The target is a glutaredoxin from Sedimenticola, a member of a family of small thiol redox proteins. The binding site combines loops, which offer backbone hydrogen bonds, with a hydrophobic patch edged by acidic residues.

Target sequence: MQIELFSSPGCGRCGETAALLEELVLDLDRADIHWRLVDVIEELDYAVALGVLATPAIAIGGRLVHTGAPGRRRLRELIEEAGDG

Starting binder, a nanobody: QVQLQESGGGLVQAGGSLRLSCAASGRTDSIYLMAWFRQTPGKEREFVAAIILSDGKTLYADSVKGRLTISRGNAKNTVSLQMNVLKPDDTAVYYCAALAKEGDNYIFYWGQGTQVTVSS

Structure prediction before any mutation:
Amino acid sequence: MQIELFSSPGCGRCGETAALLEELVLDLDRADIHWRLVDVIEELDYAVALGVLATPAIAIGGRLVHTGAPGRRRLRELIEEAGDG
Amino acid sequence: QVQLQESGGGLVQAGGSLRLSCAASGRTDSIYLMAWFRQTPGKEREFVAAIILSDGKTLYADSVKGRLTISRGNAKNTVSLQMNVLKPDDTAVYYCAALAKEGDNYIFYWGQGTQVTVSS
């Protein structure tokens, strides 16, 4: 499972979401979960191709699943829903 | 909030040139970068070029390097796309985009598009 957090320079909510995601992935302790931070400036084509309309945004398995900064419960739900597929 | 208006599209013969323009209005002080994308029917939008407004740094898709040039226009909050040696494959709707900071978030804004048609 590949989780991608779309971020932009100076985005405070992006930093908060990254911290939450790092903590949650560690708590889940699954070897099959990997995540990376995506700078939308460096990967504009990829961000637009996935339909990113705002940062922060989250994609799982190469598909956009959330726009905005989710809370911990919502982020956990998104990861668990993606794992069912 | 940001509004974008493209202009300069049209019909041109292969090997010709066009210059597209995009004017931003509204909360333009919030714009971090402006960009051009293009789309053909049934395909995803393709990145063409971007310019960061603070320092003028430019980014280009590999497929357009050397033929298409993004620059700031003469008017405030305007960017241009100079398109040279046009090919039929360049036929698309060209969209202007802006990435703007609103509060703690960045938001993409899109224009309505301008058609470019390159005849063989």
């Amino acid at each position: 499972m590949q989780i991608e957090l779309f971020s932009s320079p100076g985005c405070g909510r992006c930093g908060e979401t990254a911290a939450l995601l790092e903590e949650l992935v560690l708590d889940l302790d699954r070897a099959d979960i990997h995540w990376r931070l995506v700078d939308v400036i460096e990967e504009l084509d990829y961000a637009v191709a996935l339909g990113v309309l705002a940062t922060p945004a989250i994609a799982i398995g190469g598909r956009l699943v959330h726009t905005g900064a989710p809370g911990r419960r919502r982020l956990r739900e998104l990861i668990e829903e993606a794992g069912d597929g | 909030q940001v509004q974008l208006q493209e202009s300069g599209g049209g019909l041109v013969q292969a090997g010709g040139s066009l210059r597209l323009s995009c004017a931003a209005s509204g909360r333009t002080d919030s714009i971090y970068l402006m960009a051009w994308f293009r789309q053909t029917p049934g395909k995803e939008r393709e990145f063409v070029a971007a310019i960061i407004l603070s320092d003028g740094k430019t980014l280009y898709a590999d497929s357009v390097k050397g033929r298409l040039t993004i620059s700031r226009g003469n008017a405030k909050n305007t960017v241009s796309l100079q398109m040279n040696v046009l090919k039929p494959d360049d036929t698309a709707v060209y969209y202007c985009a802006a990435l703007a900071k609103e509060g703690d978030n960045y938001i993409f804004y899109w224009g309505q598009g301008t058609q470019v048609t390159v005849s063989s």

Numbering is sequential along each chain, not by an antibody scheme. Every structure and change in binding here is computed, not measured.

## Trial 1

The first substitutions are I52V, K57R, N105G and Y106G. Binder Y106 packs against target S8, P9 and C11 and hydrogen-bonds to P9 and T55. Binder I52 and N105 only graze the target, and K57 makes no steady contact.

The set is predicted to improve binding and becomes the working design. R57 forms a salt bridge with target E42, while G106 makes two backbone hydrogen bonds to target T55. Shedding side chains may let CDR3 settle closer, though no substitution can be credited alone.

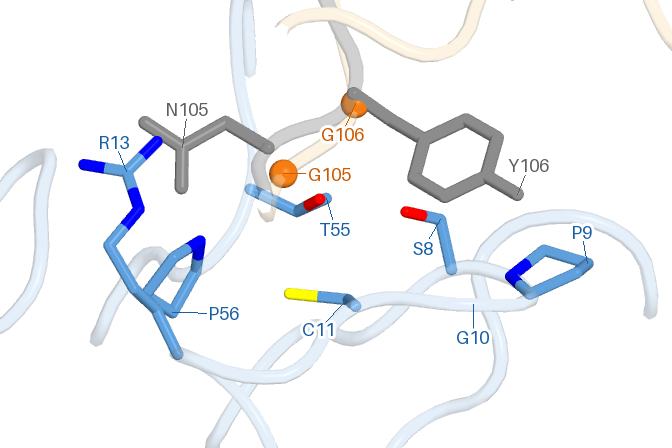
Y106G and N105G near target P9, C11 and T55, with old side chains gray, new ones orange and target residues blue. Only one of the repeated predictions is pictured each time, with dashes for its possible hydrogen bonds; the text counts only contacts that most of the models share.

## Trial 2

Next come Y32F, R57K, E102P and G105E. Y32 hydrogen-bonds to the backbone of target P9, and R57 pairs with target E42.

Against the working design, the variant is at a predicted disadvantage. F32 keeps its packing but lacks the bonding hydroxyl, and K57 scarcely reaches target E42. Either polar loss could contribute.

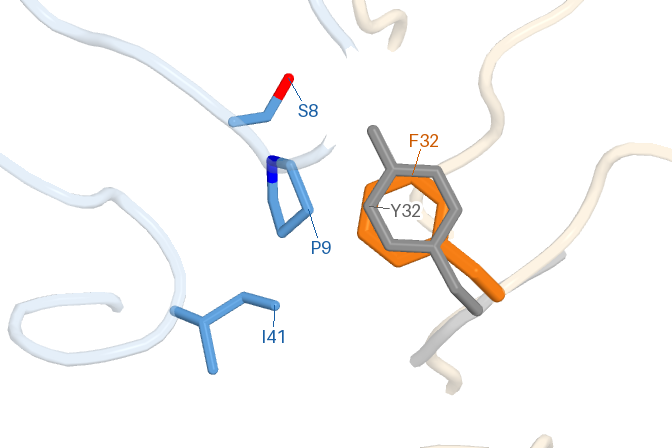
Y32F beside target S8, P9 and I41.

## Trial 3

L99I, K101L, G105Y and G106K all lie in CDR3. K101 hydrogen-bonds to the backbone of target G10, and G106 to target T55.

Predicted affinity worsens sharply. The complex cannot be modelled reliably, so crowding where the glycines sat is only a guess.

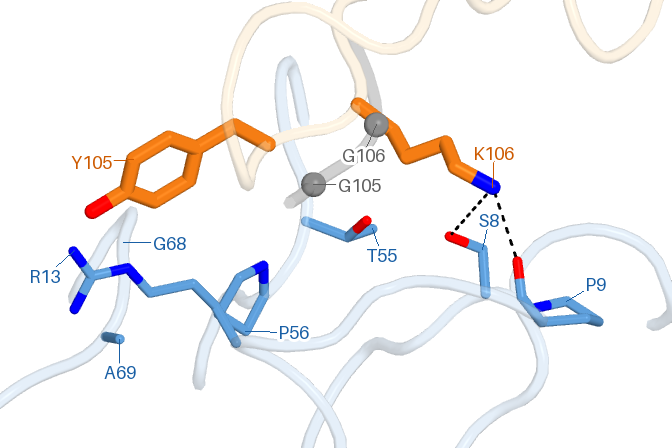
G106K and G105Y with target P9, R13 and T55.

## Trial 4

This trial pairs Y32I with D104G. Y32 bonds to target P9, while D104 lies against target R13 and shares a backbone bond with G12.

The pair is expected to strengthen binding greatly, and both are carried forward. I32 still packs against target P9, and G104 bonds backbone to backbone with target G12 and R13, although binder K101 loses its hydrogen bond. Glycine's flexibility plausibly helps the two main chains align.

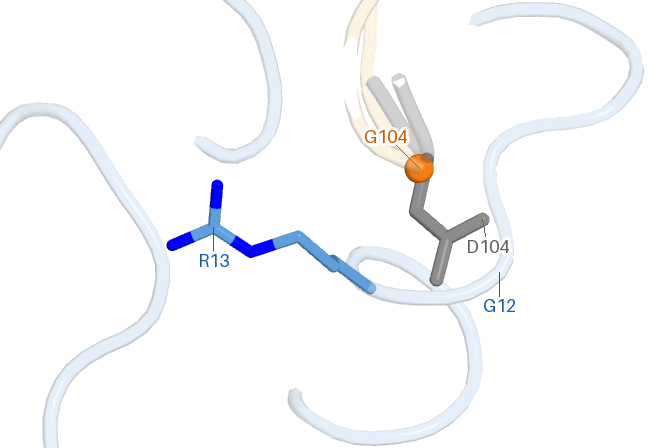
D104G beside target G12 and R13.

## Trial 5

The substitutions are M34R, S54A, K101T and G105T. K101 rests on target G10, and G105 brushes target S8, C11 and T55.

The predicted advantage goes to the variant, which becomes the working design. T101 hydrogen-bonds to the backbone of target P9, T105 packs against target R13, and binder L99 meets target I41. These contacts may explain the gain, since binder positions 34 and 54 make no steady contact before or after.

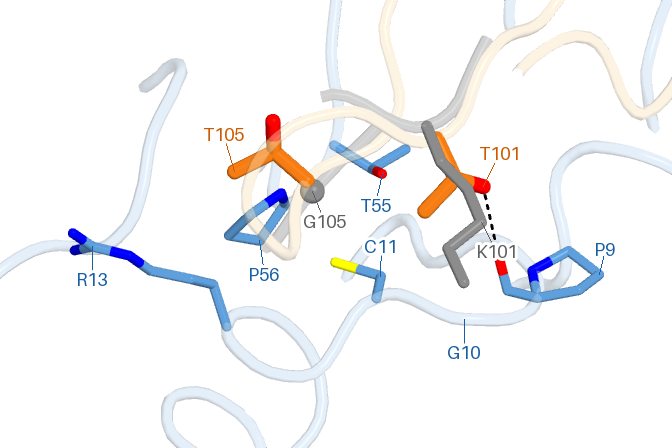
G105T and K101T near target P9, G10 and R13.

## Trial 6

L59Q accompanies F108L. L59 grazes target I41, while F108 nestles among target V40, L44, V52 and L53.

Predicted affinity is about maintained, and the working design stays. L108 holds only target L53, but Q59 hydrogen-bonds to the backbone of target I41, which binder I32 now also touches. The gains may offset the lost packing.

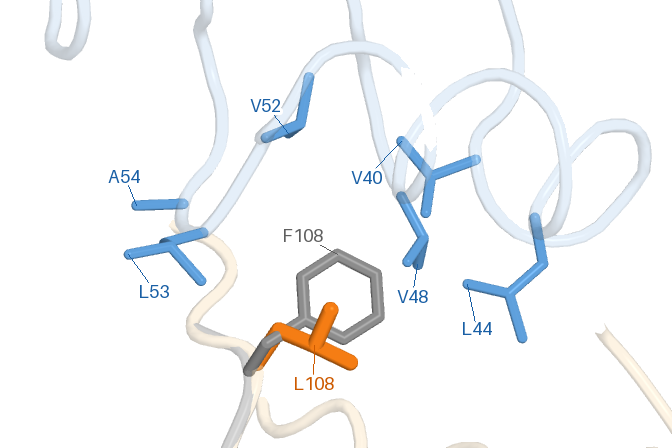
F108L among target V40, L44, V52 and L53.

## Trial 7

Here the set is L33I, A50G, L59D and T105L. L33 packs against target I41 and L44, with binder A50 and L59 at the fringe of that patch. T105 touches target R13.

Together they are predicted to impair binding severely. I33 and L105 keep the same partners, but D59 sits close to target D45. Repulsion between the carboxylates may outweigh a new hydrogen bond there, and binder L99 and F108 also lose some packing.

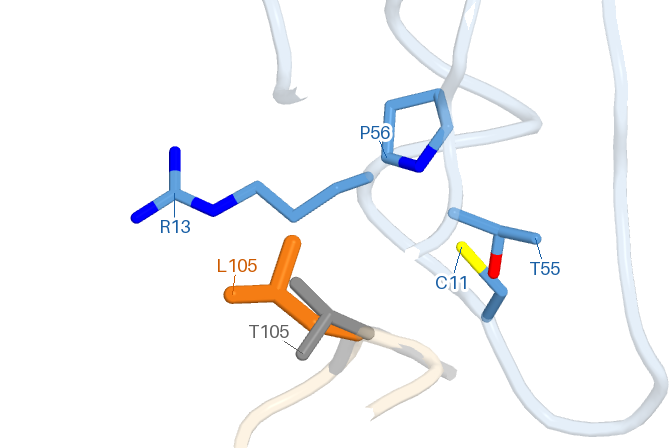
T105L near target C11, R13, T55 and P56.

## Trial 8

T105Q and G106P alter neighbours that contact target R13 and T55, respectively.

In predicted binding, the working design has the advantage. Q105 shifts to target A54. P106 packs against target G10 and C11 but keeps only part of the bonding to T55, and binder T101 loses its contacts. Proline, rigid and without an amide hydrogen, may distort the loop.

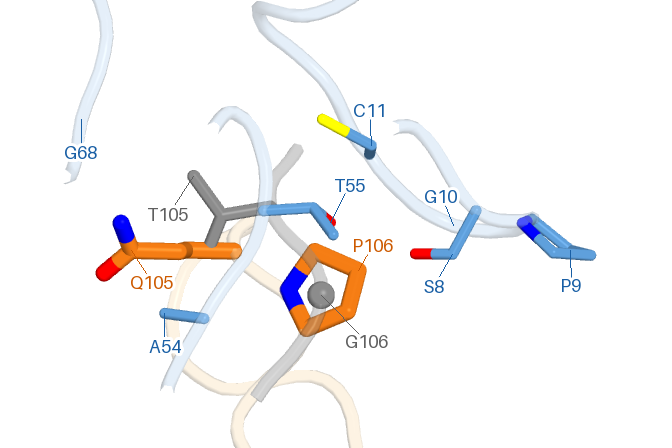
G106P and T105Q near target G10, C11, A54 and T55.

## Trial 9

Now consider L33Y, A50N, L59V and I107L. Only L33 is well packed, against target I41 and L44.

Modelled affinity falls steeply. Y33 keeps both partners, while N50 and V59 lose the faint contacts of their predecessors. The contacts do not explain so large a drop.

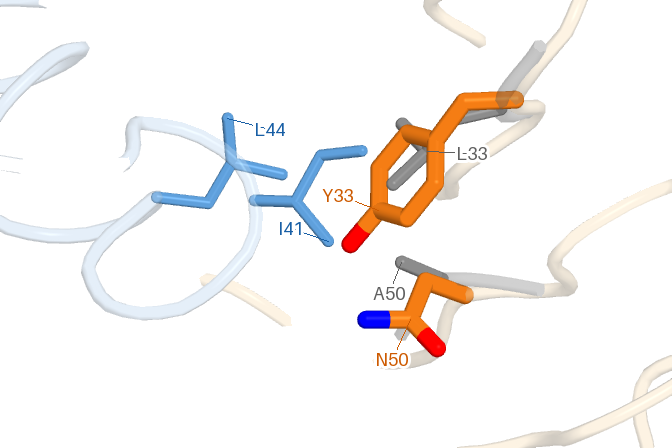
L33Y and A50N beside target I41 and L44.

## Trial 10

R57H and G106R replace the binder's partners for target E42 and T55.

The pair is expected to impair binding greatly. H57 makes no salt bridge. R106 adds hydrogen bonds to target S8 and P9, but binder I32, L99 and T101 each lose a contact. The long side chain may gain its contacts at their expense.

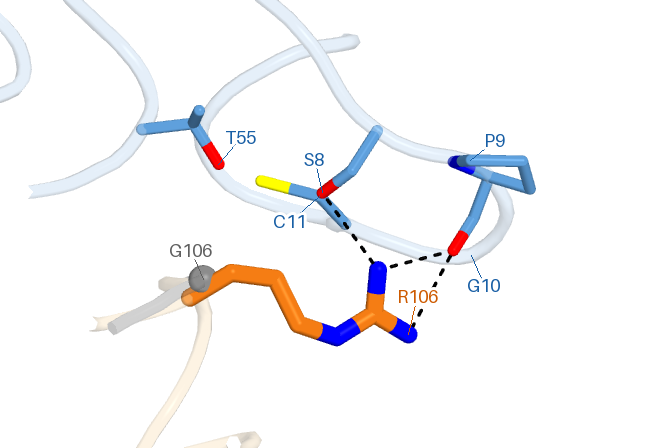
G106R among target S8, P9, G10, C11 and T55.

## Trial 11

The pair here is T105I and I107L. T105 lies against target R13, and I107 skims target L53 and A54.

The predicted result is a tie, so the working design stands. Contacts are unchanged, suggesting that packing against target R13 does not require threonine's hydroxyl.

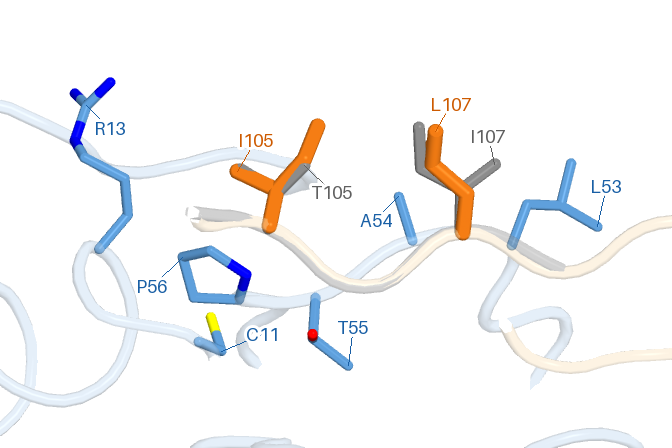
T105I and I107L near target R13, L53 and A54.

## Trial 12

G104E and G106F add side chains where the binder's backbone bonds to target G12, R13 and T55.

Computed affinity is far worse, and no dependable binding geometry emerges. Perhaps this closely fitted loop cannot accommodate the bulk.

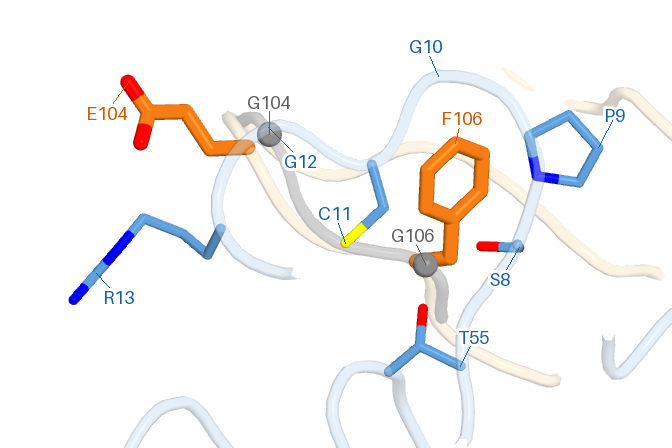
G106F and G104E with target G12, R13 and T55.

## Trial 13

R57S, L59G, G106I and I107R arrive together. R57 and G106 engage target E42 and T55, while the other two make glancing contacts.

The set is predicted to weaken binding a great deal. The binder's placement is uncertain, but removing both the salt-bridging arginine and the glycine is a plausible cause.

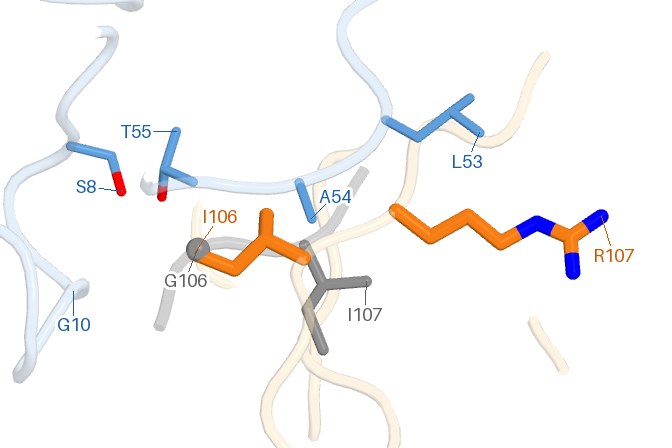
G106I and I107R with target L53, A54 and T55.

## Trial 14

A35L joins F108V. A35 just reaches target L44, which is also among the hydrophobic partners of F108.

The prediction favors the working design. V108 holds only target L53, and binder framework residues F37 and F47 lose their packing against target L44. Leucine at 108 has the same reduced contacts in a variant that ties, so the larger L35 may share responsibility.

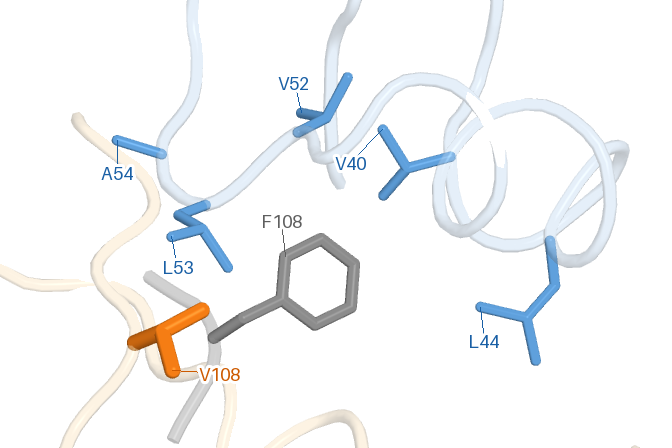
F108V among target V40, L44, V52 and L53.

## Trial 15

This variant carries T101N, G104R, I107V and F108Y. T101, G104 and F108 all bond to target backbone, at P9, G12 and R13, and L53 respectively.

Expected affinity drops markedly. R104 keeps its backbone bonds and gains a salt bridge to target E16, but approaches the like charge of target R13. N101 and Y108 lose their hydrogen bonds. Repulsion and lost anchoring may both matter.

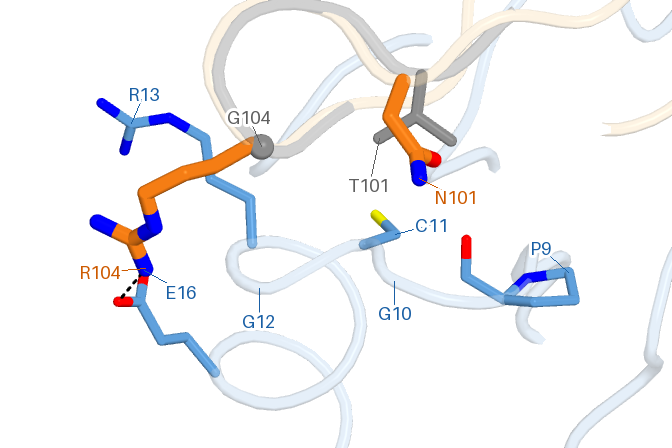
G104R and T101N near target P9, G12, R13 and E16.

## Trial 16

T101K is paired with I107M. T101 contacts target P9 and G10, and I107 brushes target L53 and A54.

The substitutions make little difference to modelled binding and are not kept. K101 loses the hydrogen bond, while M107 packs against target A54, possibly compensating.

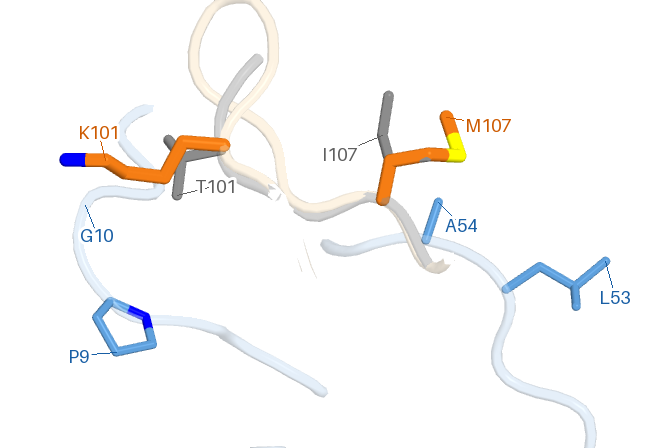
T101K and I107M near target P9, G10, L53 and A54.

## What this target wants

The best design is that of trial 5, predicted to bind far better than the start. It carries Y32I, M34R, I52V, S54A, K57R, K101T, D104G, N105T and Y106G.

Final sequence: QVQLQESGGGLVQAGGSLRLSCAASGRTDSIILRAWFRQTPGKEREFVAAIVLADGRTLYADSVKGRLTISRGNAKNTVSLQMNVLKPDDTAVYYCAALATEGGTGIFYWGQGTQVTVSS

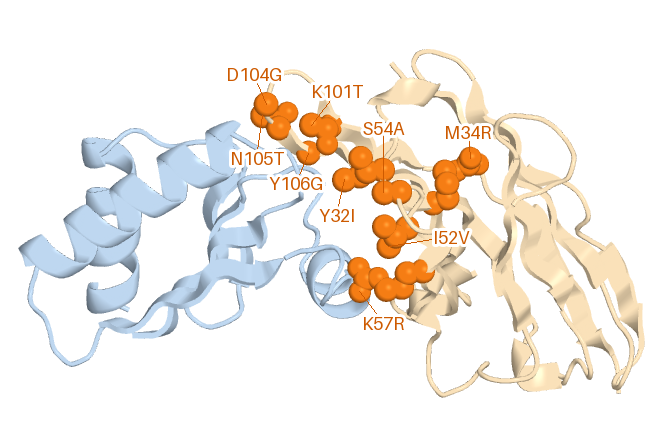
The final complex, with the target pale blue, the binder pale orange and side chains that differ from the start as orange spheres.

The predictions favor a CDR3 that binds through its backbone, with glycines at binder 104 and 106 facing target G12, R13 and T55. Threonine suits binder 101 and 105, though both appear to allow alternatives, as does 107. Arginine at binder 57 supplies the salt bridge to target E42.

They also favor hydrophobic cover. Binder I32 rests on target P9, while binder L33, F37, F47, L99, F108 and W110 cover the patch around target I41, L44, V48 and L53. At binder 108, phenylalanine packs most widely of the residues tried.

Because substitutions come in groups, the cautions are inferences: avoid bulk at binder 104 and 106, proline at 106, an acid near target D45, and positive charge beside target R13.